# A nanobody against 4-carboxymuconolactone decarboxylase, mutation by mutation

An arginine projects from a helix near the N-terminus of bacterial 4-carboxymuconolactone decarboxylase, offering a binder both a charged tip and a long aliphatic stem. Around it lie a glutamate, small alanines and a methionine, with a loop running alongside. This is the site our nanobody is modelled on.

Target sequence: MEQSERLRAAYAMRRAMLGDAYVDSATGDTDEISQQFQDHITAQAWGVWTREGVLSTRDRSLLVMAMTAALGRMEEFRLHAGSAPRTGVSDAEIDELLFQVAAYCGAPAAISARRAVKALRAERDGV

Starting nanobody: QVQLVESGGGLVQAGGSLRLSCGASGTDSEAILWGWYRQASGKQRELVASIDKNGDPFYADSVKGRFTISRDNAKNTVYLQMNSLKPEDTAVYYCKAFDIENVRLRHYWGQGTQVTVSS

Backbone model:
Amino acid sequence: MEQSERLRAAYAMRRAMLGDAYVDSATGDTDEISQQFQDHITAQAWGVWTREGVLSTRDRSLLVMAMTAALGRMEEFRLHAGSAPRTGVSDAEIDELLFQVAAYCGAPAAISARRAVKALRAERDGV
Amino acid sequence: QVQLVESGGGLVQAGGSLRLSCGASGTDSEAILWGWYRQASGKQRELVASIDKNGDPFYADSVKGRFTISRDNAKNTVYLQMNSLKPEDTAVYYCKAFDIENVRLRHYWGQGTQVTVSS
């Protein structure tokens, strides 16, 4: 896959999974180095989502949530938990993921992730 | 099964114009990215133009200003308007779609349409 094709596909995937409003905000800086950084990060993080194969967008979303929770990357965890309607992950599946994280990554990681999930759901539900 | 079908290729004299079409059947979903590619004899396939879901285009430097990509979402179709054609534009032209069906990303390719530009 050509480098420009890889980048175009990665951005298309990022927009499909995170929404246009988020991507427009994240890429709002117009200076050259900021654009190069966004292109580099998008190609790396979202290029893998353009791979055709056995992992669905739901599978990839659950994997990223588990990895970010394990690493303590709560901003990234919250971003991916919030994208669940677009990736195909249900509330029930996220609830089960929290138990998986607790079992294999420790209670502090799971508690932090659960706090982020509760905050997202409160915001969604207007409370 | 999703199928992409190109049309509109042919023989044209230098300076002329052609319009390629590519329609998708077998899906209700919209492609998240359409692309037109070309492969000249003995060369690697190259991206010519792409258009995302919002209608934002990309063009290779070699065709910028001469080619225009567009999409008609109601017909699930992408177009490539090729103006000021040159002999170096001679190639088989392929359309490609990136489409998410049932939470799975798929790459679909057309079978290609020949474009030949004579001097």
């Amino acid at each position: 896959m050509e480098q420009s094709e890889r980048l175009r596909a990665a951005y298309a995937m990022r927009r499909a999974m995170l929404g246009d409003a988020y991507v427009d905000s994240a890429t709002g800086d117009t200076d050259e180095i900021s654009q190069q950084f966004q292109d580099h990060i998008t190609a790396q993080a979202w290029g893998v989502w353009t791979r055709e194969g056995v992992l669905s967008t739901r599978d990839r979303s659950l994997l990223v949530m588990a990895m970010t929770a394990a690493l303590g990357r709560m901003e990234e965890f919250r971003l991916h938990a919030g994208s669940a309607p677009r990736t195909g992950v249900s509330d029930a599946e996220i609830d089960e993921l929290l138990f998986q994280v607790a079992a294999y990554c420790g209670a502090p990681a799971a508690i932090s992730a659960r706090r982020a999930v509760k905050a997202l759901r409160a915001e969604r539900d207007g409370v | 099964q999703v199928q992409l079908v190109e049309s509109g290729g042919g023989l044209v004299q230098a300076g002329g114009s052609l319009r390629l079409s590519c329609g998708a059947s077998g899906t209700d979903s919209e492609a998240i990215l359409w692309g037109w590619y070309r492969q000249a004899s003995g060369k690697q396939r190259e991206l010519v133009a792409s258009i995302d879901k919002n209608g934002d285009p990309f063009y290779a430097d070699s065709v910028k200003g001469r080619f225009t990509i567009s999409r008609d979402n109601a017909k699930n179709t992408v177009y490539l308007q090729m103006n000021s054609l040159k002999p170096e534009d001679t190639a088989v032209y392929y359309c490609k779609a990136f489409d998410i069906e049932n939470v799975r990303l798929r790459h679909y390719w057309g079978q290609g349409t020949q474009v030949t530009v004579s001097s």

Every structure and every effect on binding here comes from computation, not experiment. Numbering is sequential along each chain, with no antibody scheme.

At the start, the nanobody surrounds that arginine, target Arg8, with Leu33, Ser50, Asp56 and Phe58, while its Tyr37 and Lys96 engage target Glu5. CDR3 covers target Ala9 and Met13 and follows the target's Thr50–Thr57 stretch. Each variant is built on the best design so far, the baseline, and compared with it. All mutations are in the nanobody.

## 1. F58Y, V103Q, H107Y

Phe58 in CDR2 rests against target Ser4 and Arg8. In CDR3, Val103 touches target Ser56 and pairs its backbone with Thr57, while His107 hydrogen-bonds to target Thr50 and Glu52.

Predicted recognition of the target is intact, and the baseline stays. Tyr58 adds a hydrogen bond to target Ser4, Gln103 trades target Ser56 for Gly88, and Tyr107 reproduces the histidine's contacts. The main-chain bonds survive, which probably explains the tolerance.

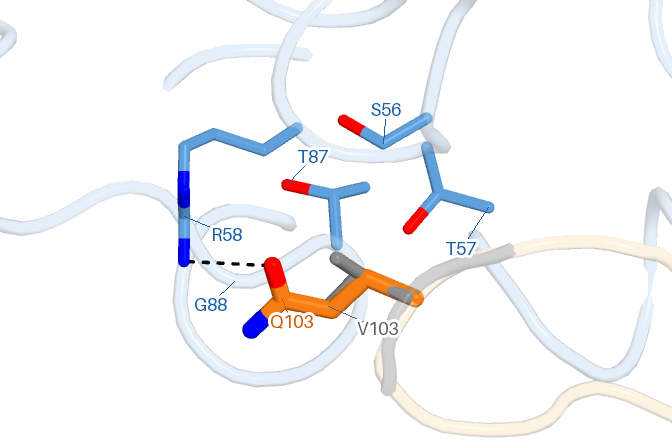
V103Q, with the old side chain gray and the new one orange, beside target Ser56, Thr57 and Gly88 in blue. In every panel, a dashed line is a polar contact in that particular model; the description keeps to bonds found in a majority of the models.

## 2. F58L, F98M, V103P

Phe58 covers target Ser4 and Arg8, Phe98 in CDR3 sits on target Ala9, and Val103 lies along target Ser56 and Thr57.

The computed change in binding is a large decrease. Leu58 no longer reaches target Ser4, Met98 adds target Thr50, and Pro103 keeps the valine's contacts. Losing the aromatic rings may be the cost, but no single mutation can be blamed.

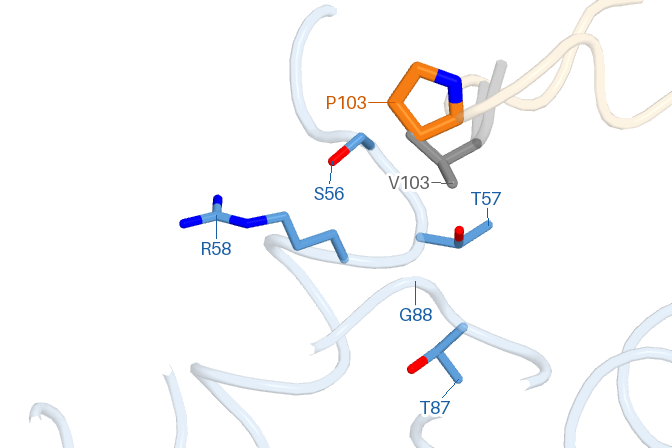
V103P beside target Ser56, Thr57 and Arg58.

## 3. F98L, V103H, L105Y

These mutations all fall in CDR3, where Phe98 meets target Ala9, Val103 meets target Ser56 and Thr57, and Leu105 bridges target Met13 and Thr50.

The prediction comes out detrimental. Leu98 and Tyr105 keep the old partners, and His103 reaches target Thr87 and Gly88, but His107 loses its hydrogen bond to the target's Thr50 backbone. The reshaped loop may sit less comfortably despite its new contacts.

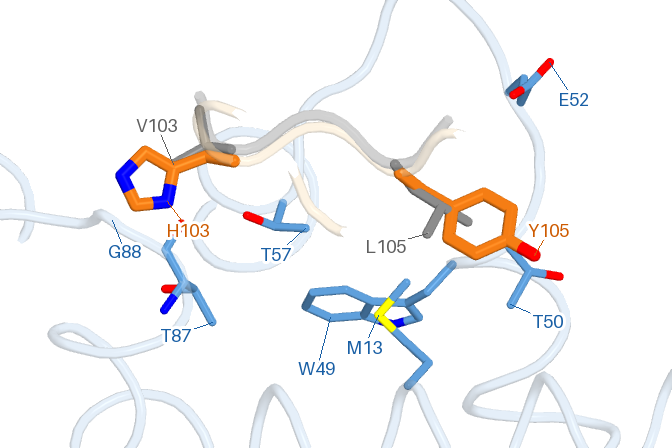
V103H and L105Y with target Met13, Thr50, Thr57 and Thr87.

## 4. F98W, R106Q, H107Y

Phe98 lies over target Ala9, Arg106 only grazes target Glu52 and Gly53, and His107 bonds to target Thr50 and Glu52.

Modelled recognition is poorer. Trp98 extends to target Glu5, Gln106 makes no stable contact, and Tyr107 lacks the backbone bond to target Glu52. Since H107Y is tolerated in variant 1, I suspect the bulky indole or the loss of positive charge near that glutamate.

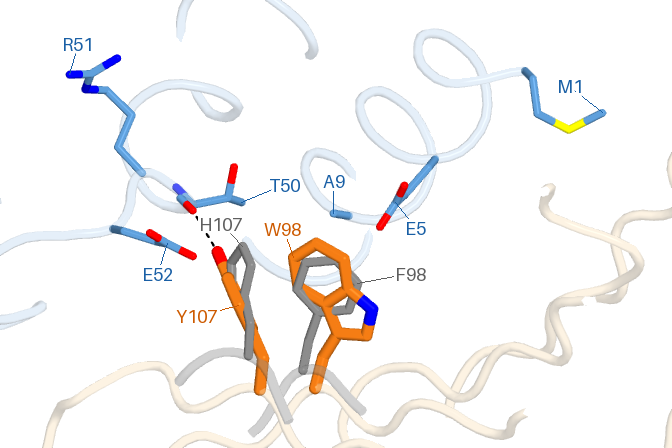
F98W and H107Y with target Glu5, Ala9, Thr50 and Glu52.

## 5. S50E

Ser50, a small CDR2 residue, hydrogen-bonds to target Arg8.

Predicted binding falls sharply. Glu50 does form a salt bridge with the arginine, but it also lands close to target Glu5. Meanwhile Leu33 and the Asp56 backbone let go of target Arg8. Charge repulsion and crowding probably outweigh the new ion pair.

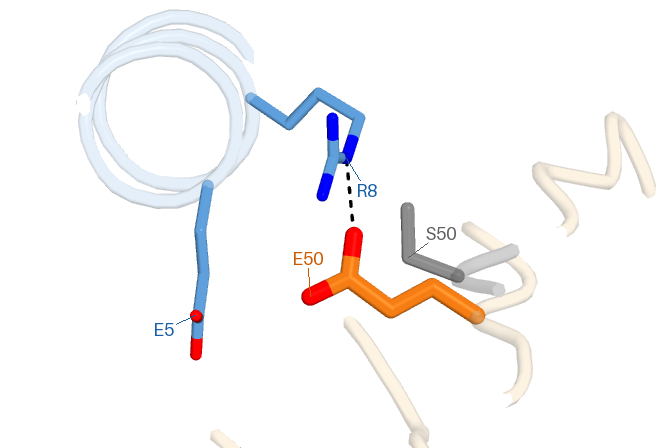
S50E with target Glu5 and Arg8.

## 6. P57I

Pro57 in CDR2 makes only glancing contact with target Arg8.

The computed verdict is unfavorable. Ile57 is just as peripheral, so the contacts do not explain the result. Proline may help hold its neighbors Asp56 and Phe58 in position.

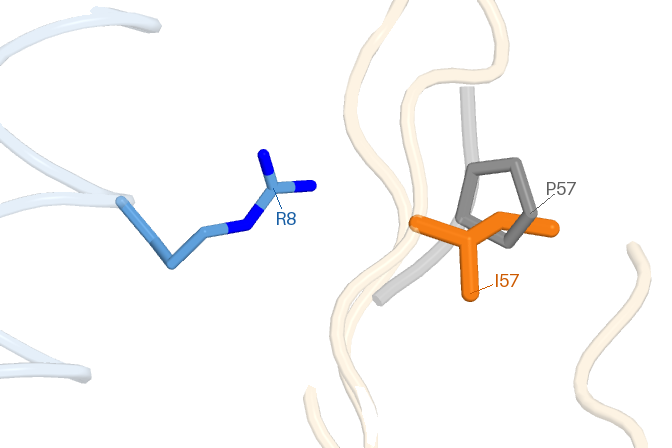
P57I near target Arg8.

## 7. I100A

Ile100 in CDR3 leans on target Met13.

Recognition is predicted to be far poorer. The variant has no reliably modelled placement on the target, so its contacts cannot be described. The likely reading is that alanine is too short to maintain an important hydrophobic anchor.

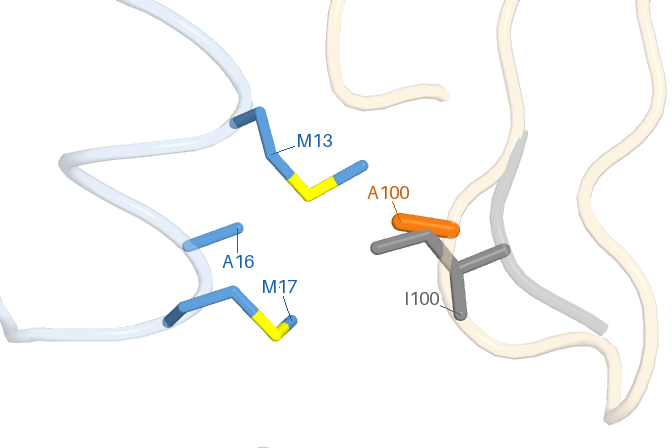
I100A with target Met13, Ala16 and Met17.

## 8. L105P

Leu105 in CDR3 lies against target Met13 and Thr50.

Computed binding increases, and L105P joins the baseline. Pro105 retains target Met13, and Phe98 now reaches both target Met13 and Thr50. Some contacts lapse, including the Tyr37 hydrogen bond to target Glu5. The compact proline plausibly stiffens CDR3 while leaving room for the phenyl ring to settle.

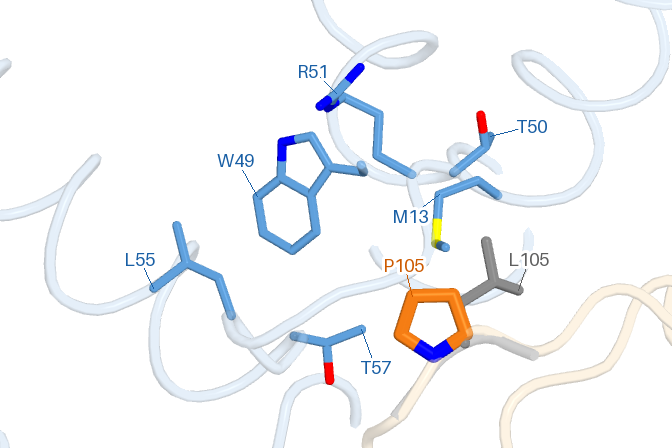
L105P with target Met13, Trp49, Thr50 and Leu55.

## 9. F58Q

In the new baseline, Phe58 still spans target Ser4 and Arg8.

The mutation is predicted to be detrimental. Gln58 touches only the arginine, whose salt bridge shifts from nanobody Asp56 to nanobody Asp52. A flexible amide probably covers this surface less well than a flat ring.

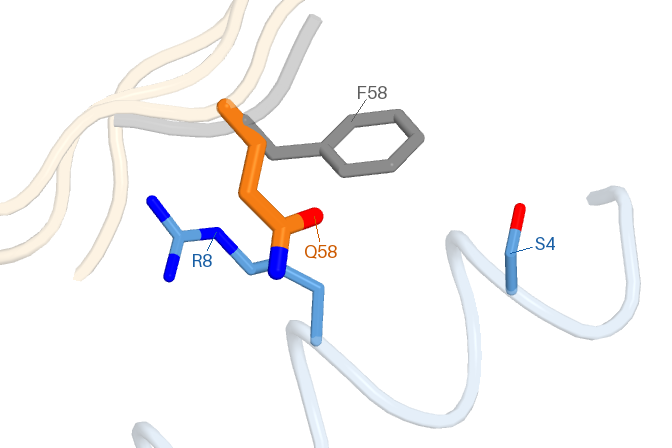
F58Q beside target Ser4 and Arg8.

## 10. N54H

Asn54 in CDR2 hydrogen-bonds to target Asp20.

This variant is expected to recognize the target less well. His54 keeps a hydrogen bond to the aspartate and also presses against it, so the contacts offer no clear reason for the loss.

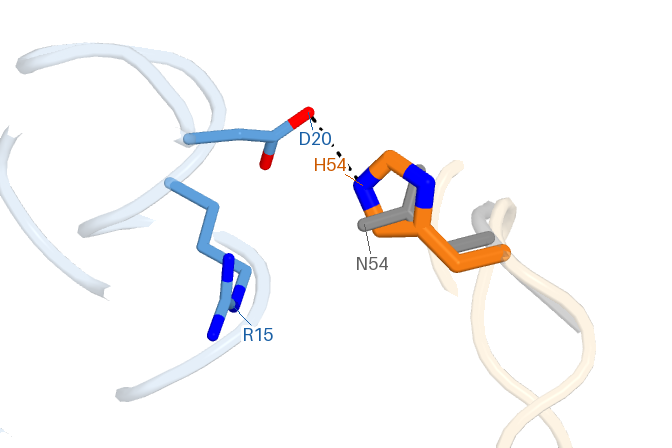
N54H with target Arg15 and Asp20.

## 11. I32K

Ile32 in CDR1 sits on target Ala12.

The modelled change in binding is a decrease. Lys32 moves to target Ala16, Phe98 slips from target Ala9 to Ala12, and Lys53 gains a salt bridge to target Asp20. Alanines offer nothing to compensate a charge, which may make lysine a poor fit at position 32.

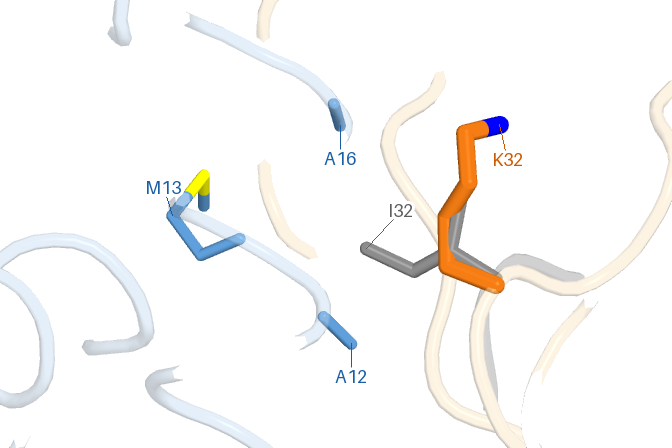
I32K with target Ala12, Met13 and Ala16.

## 12. I32L, D56N, V103Q

Ile32 touches target Ala12, Asp56 holds target Arg8 by a salt bridge and a backbone hydrogen bond, and Val103 adjoins target Ser56 and Thr57.

The combination is computed to be inconsequential and is not carried forward. Leu32 spans target Ala12 and Ala16, Asn56 keeps only the backbone bond, and Gln103 stays paired with target Thr57. The salt bridge looks dispensable, although gains such as Tyr37's restored bond to target Glu5 could mask its loss.

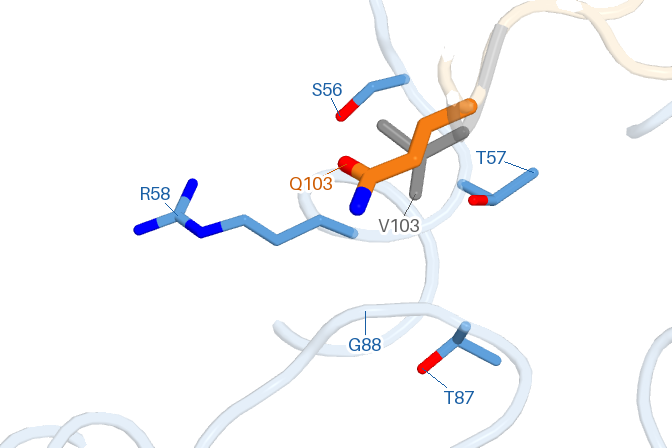
V103Q near target Ser56, Thr57 and Arg58.

## 13. L33W

Leu33 in CDR1 nestles against target Arg8 and Ala9.

Predicted recognition is much poorer. Trp33 spreads across target Glu5, Arg8 and Ala12, and the arginine loses its polar bonds to nanobody Ser50 and Asp56. The indole appears too large to fit without disrupting that network.

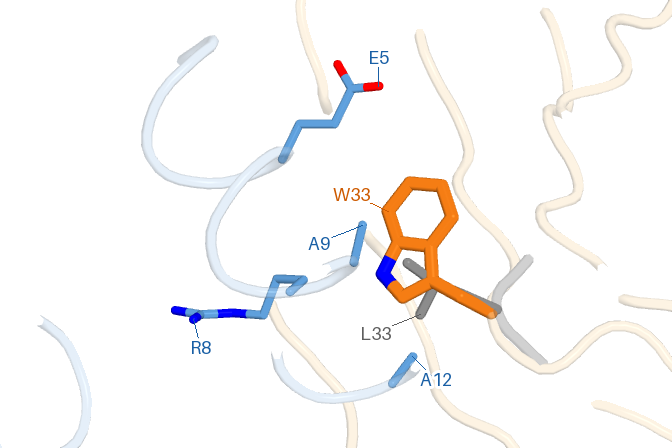
L33W among target Glu5, Arg8, Ala9 and Ala12.

## 14. I32L, F58Y, I100L

Ile32 contacts target Ala12, Phe58 contacts target Ser4 and Arg8, and Ile100 contacts target Met13.

Computed binding decreases. Leu32 shifts to target Ala16, Tyr58 keeps only target Arg8, and Leu100 remains on target Met13. I32L and F58Y each appear in neutral variants, so suspicion falls on the altered branching at position 100, though it is not tested alone.

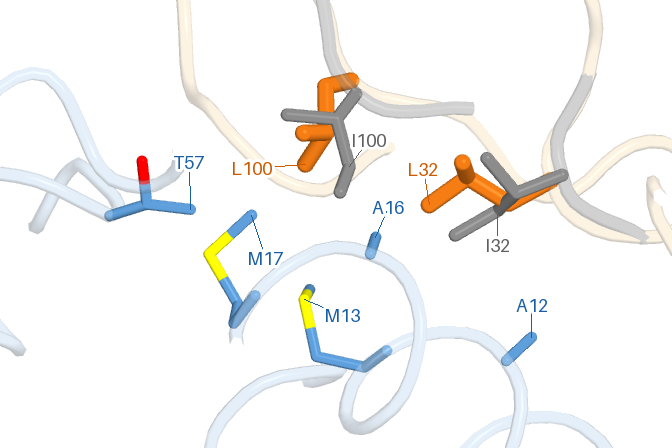
I100L and I32L with target Ala12, Met13, Ala16 and Met17.

## 15. D56W, R104T, P105K

Asp56 pairs with target Arg8. In CDR3, Arg104 bonds to the target's Val54 backbone and lies against Ser56, and Pro105 touches target Met13.

The predicted effect is harmful. The nanobody adopts a different pose, with Trp56 making no lasting contact, Thr104 against target Glu32, and the backbones of Thr104 and Lys105 bonded to target Gln35. Changing CDR2 and CDR3 contacts together probably undermines the original fit.

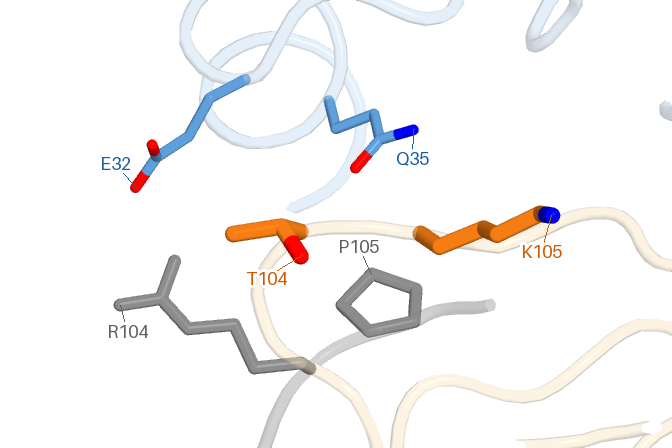
R104T and P105K near target Glu32 and Gln35, with the old binder superimposed on the new pose.

## 16. N54R, V103Q, R104Y

Asn54 bonds to target Asp20, Val103 lies along target Ser56 and Thr57, and Arg104 engages target Val54 and Ser56.

Modelled recognition is better, and all three mutations enter the baseline. Arg54 lies against target Arg15 and Asp20, despite the like charge on Arg15. Gln103 preserves the pairing with target Thr57, Tyr104 covers target Leu55 and Ser56, and Tyr37 regains its bond to target Glu5. V103Q also occurs in neutral variants, so broader packing at 54 or 104 is the likelier source, but the effects cannot be separated.

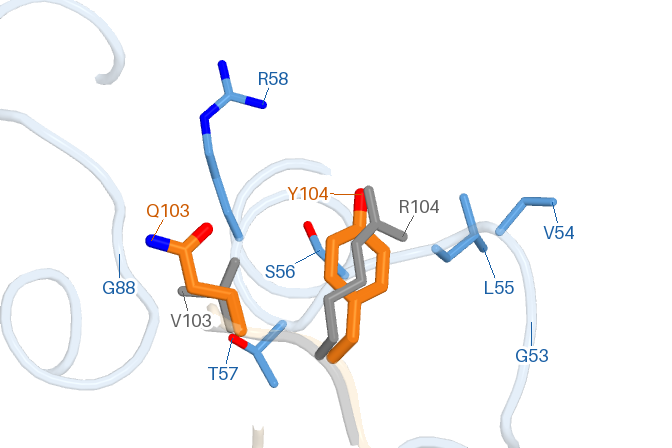
V103Q and R104Y along target Val54, Leu55, Ser56 and Thr57.

## 17. F98Y

Phe98 now fits among target Ala9, Met13 and Thr50.

Predicted binding drops. Tyr98 hydrogen-bonds to target Glu5 and keeps Ala9, but leaves Met13 and Thr50. Pro105 also parts from target Thr50, which it touches in this baseline. Satisfying the hydroxyl seems to draw the ring out of its hydrophobic seat.

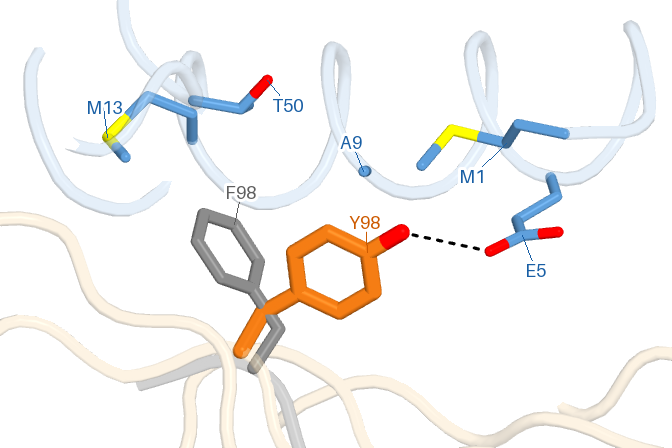
F98Y with target Glu5, Ala9, Met13 and Thr50.

## 18. F58Y

Phe58, resting on target Ser4 and Arg8, becomes tyrosine with no accompanying mutation.

The computed verdict is neutral, and the baseline keeps phenylalanine. Tyr58 has the same partners, suggesting that the ring does the work and the hydroxyl matters little.

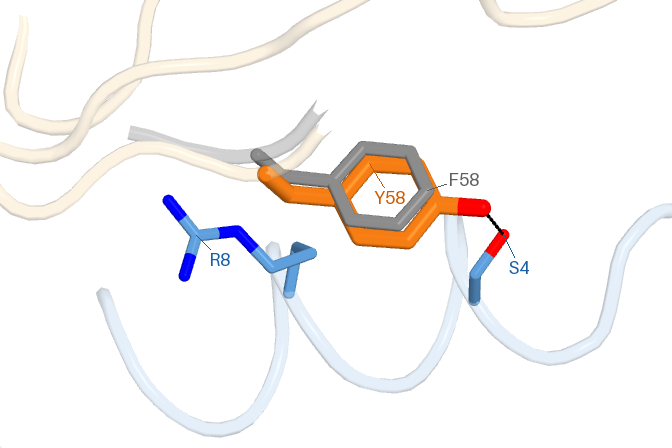
F58Y beside target Ser4 and Arg8.

## What this target wants from a binder

The best design is variant 16, carrying N54R, V103Q, R104Y and L105P. It is predicted to bind far better than the starting nanobody, with a confidently modelled interface.

Final sequence: QVQLVESGGGLVQAGGSLRLSCGASGTDSEAILWGWYRQASGKQRELVASIDKRGDPFYADSVKGRFTISRDNAKNTVYLQMNSLKPEDTAVYYCKAFDIENQYPRHYWGQGTQVTVSS

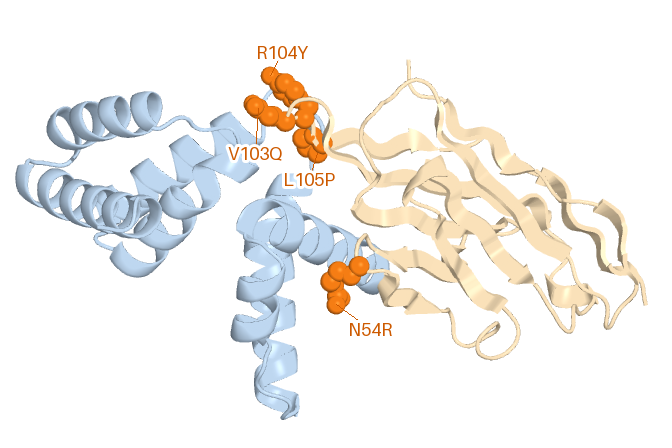
The whole final complex, with the target pale blue, the nanobody pale orange and the side chains that differ from the start as orange spheres.

The predictions favor a closely fitted hydrophobic cover for target Ala9, Met13 and Thr50. The nanobody supplies it with phenylalanine at 98, isoleucine at 100 and proline at 105, the only mutation to improve predicted binding on its own. An aliphatic residue at 32 suits the adjoining target alanines.

Around target Arg8, they favor leucine at 33, a small serine at 50, proline at 57 and either phenylalanine or tyrosine at 58, with Tyr37 and Lys96 retained to meet target Glu5. Along the target loop, backbone pairing with Thr57 seems to accommodate valine or glutamine at nanobody position 103. Arg54 and Tyr104 are favored as part of a combination with Gln103.

The predictions argue against an acid at 50, a bulky ring at 33, lysine at 32, histidine at 54, a hydroxyl on the ring at 98 and a shortened side chain at 100. In these models, a new hydrogen bond or salt bridge does not repay disturbed packing around target Arg8 or Met13.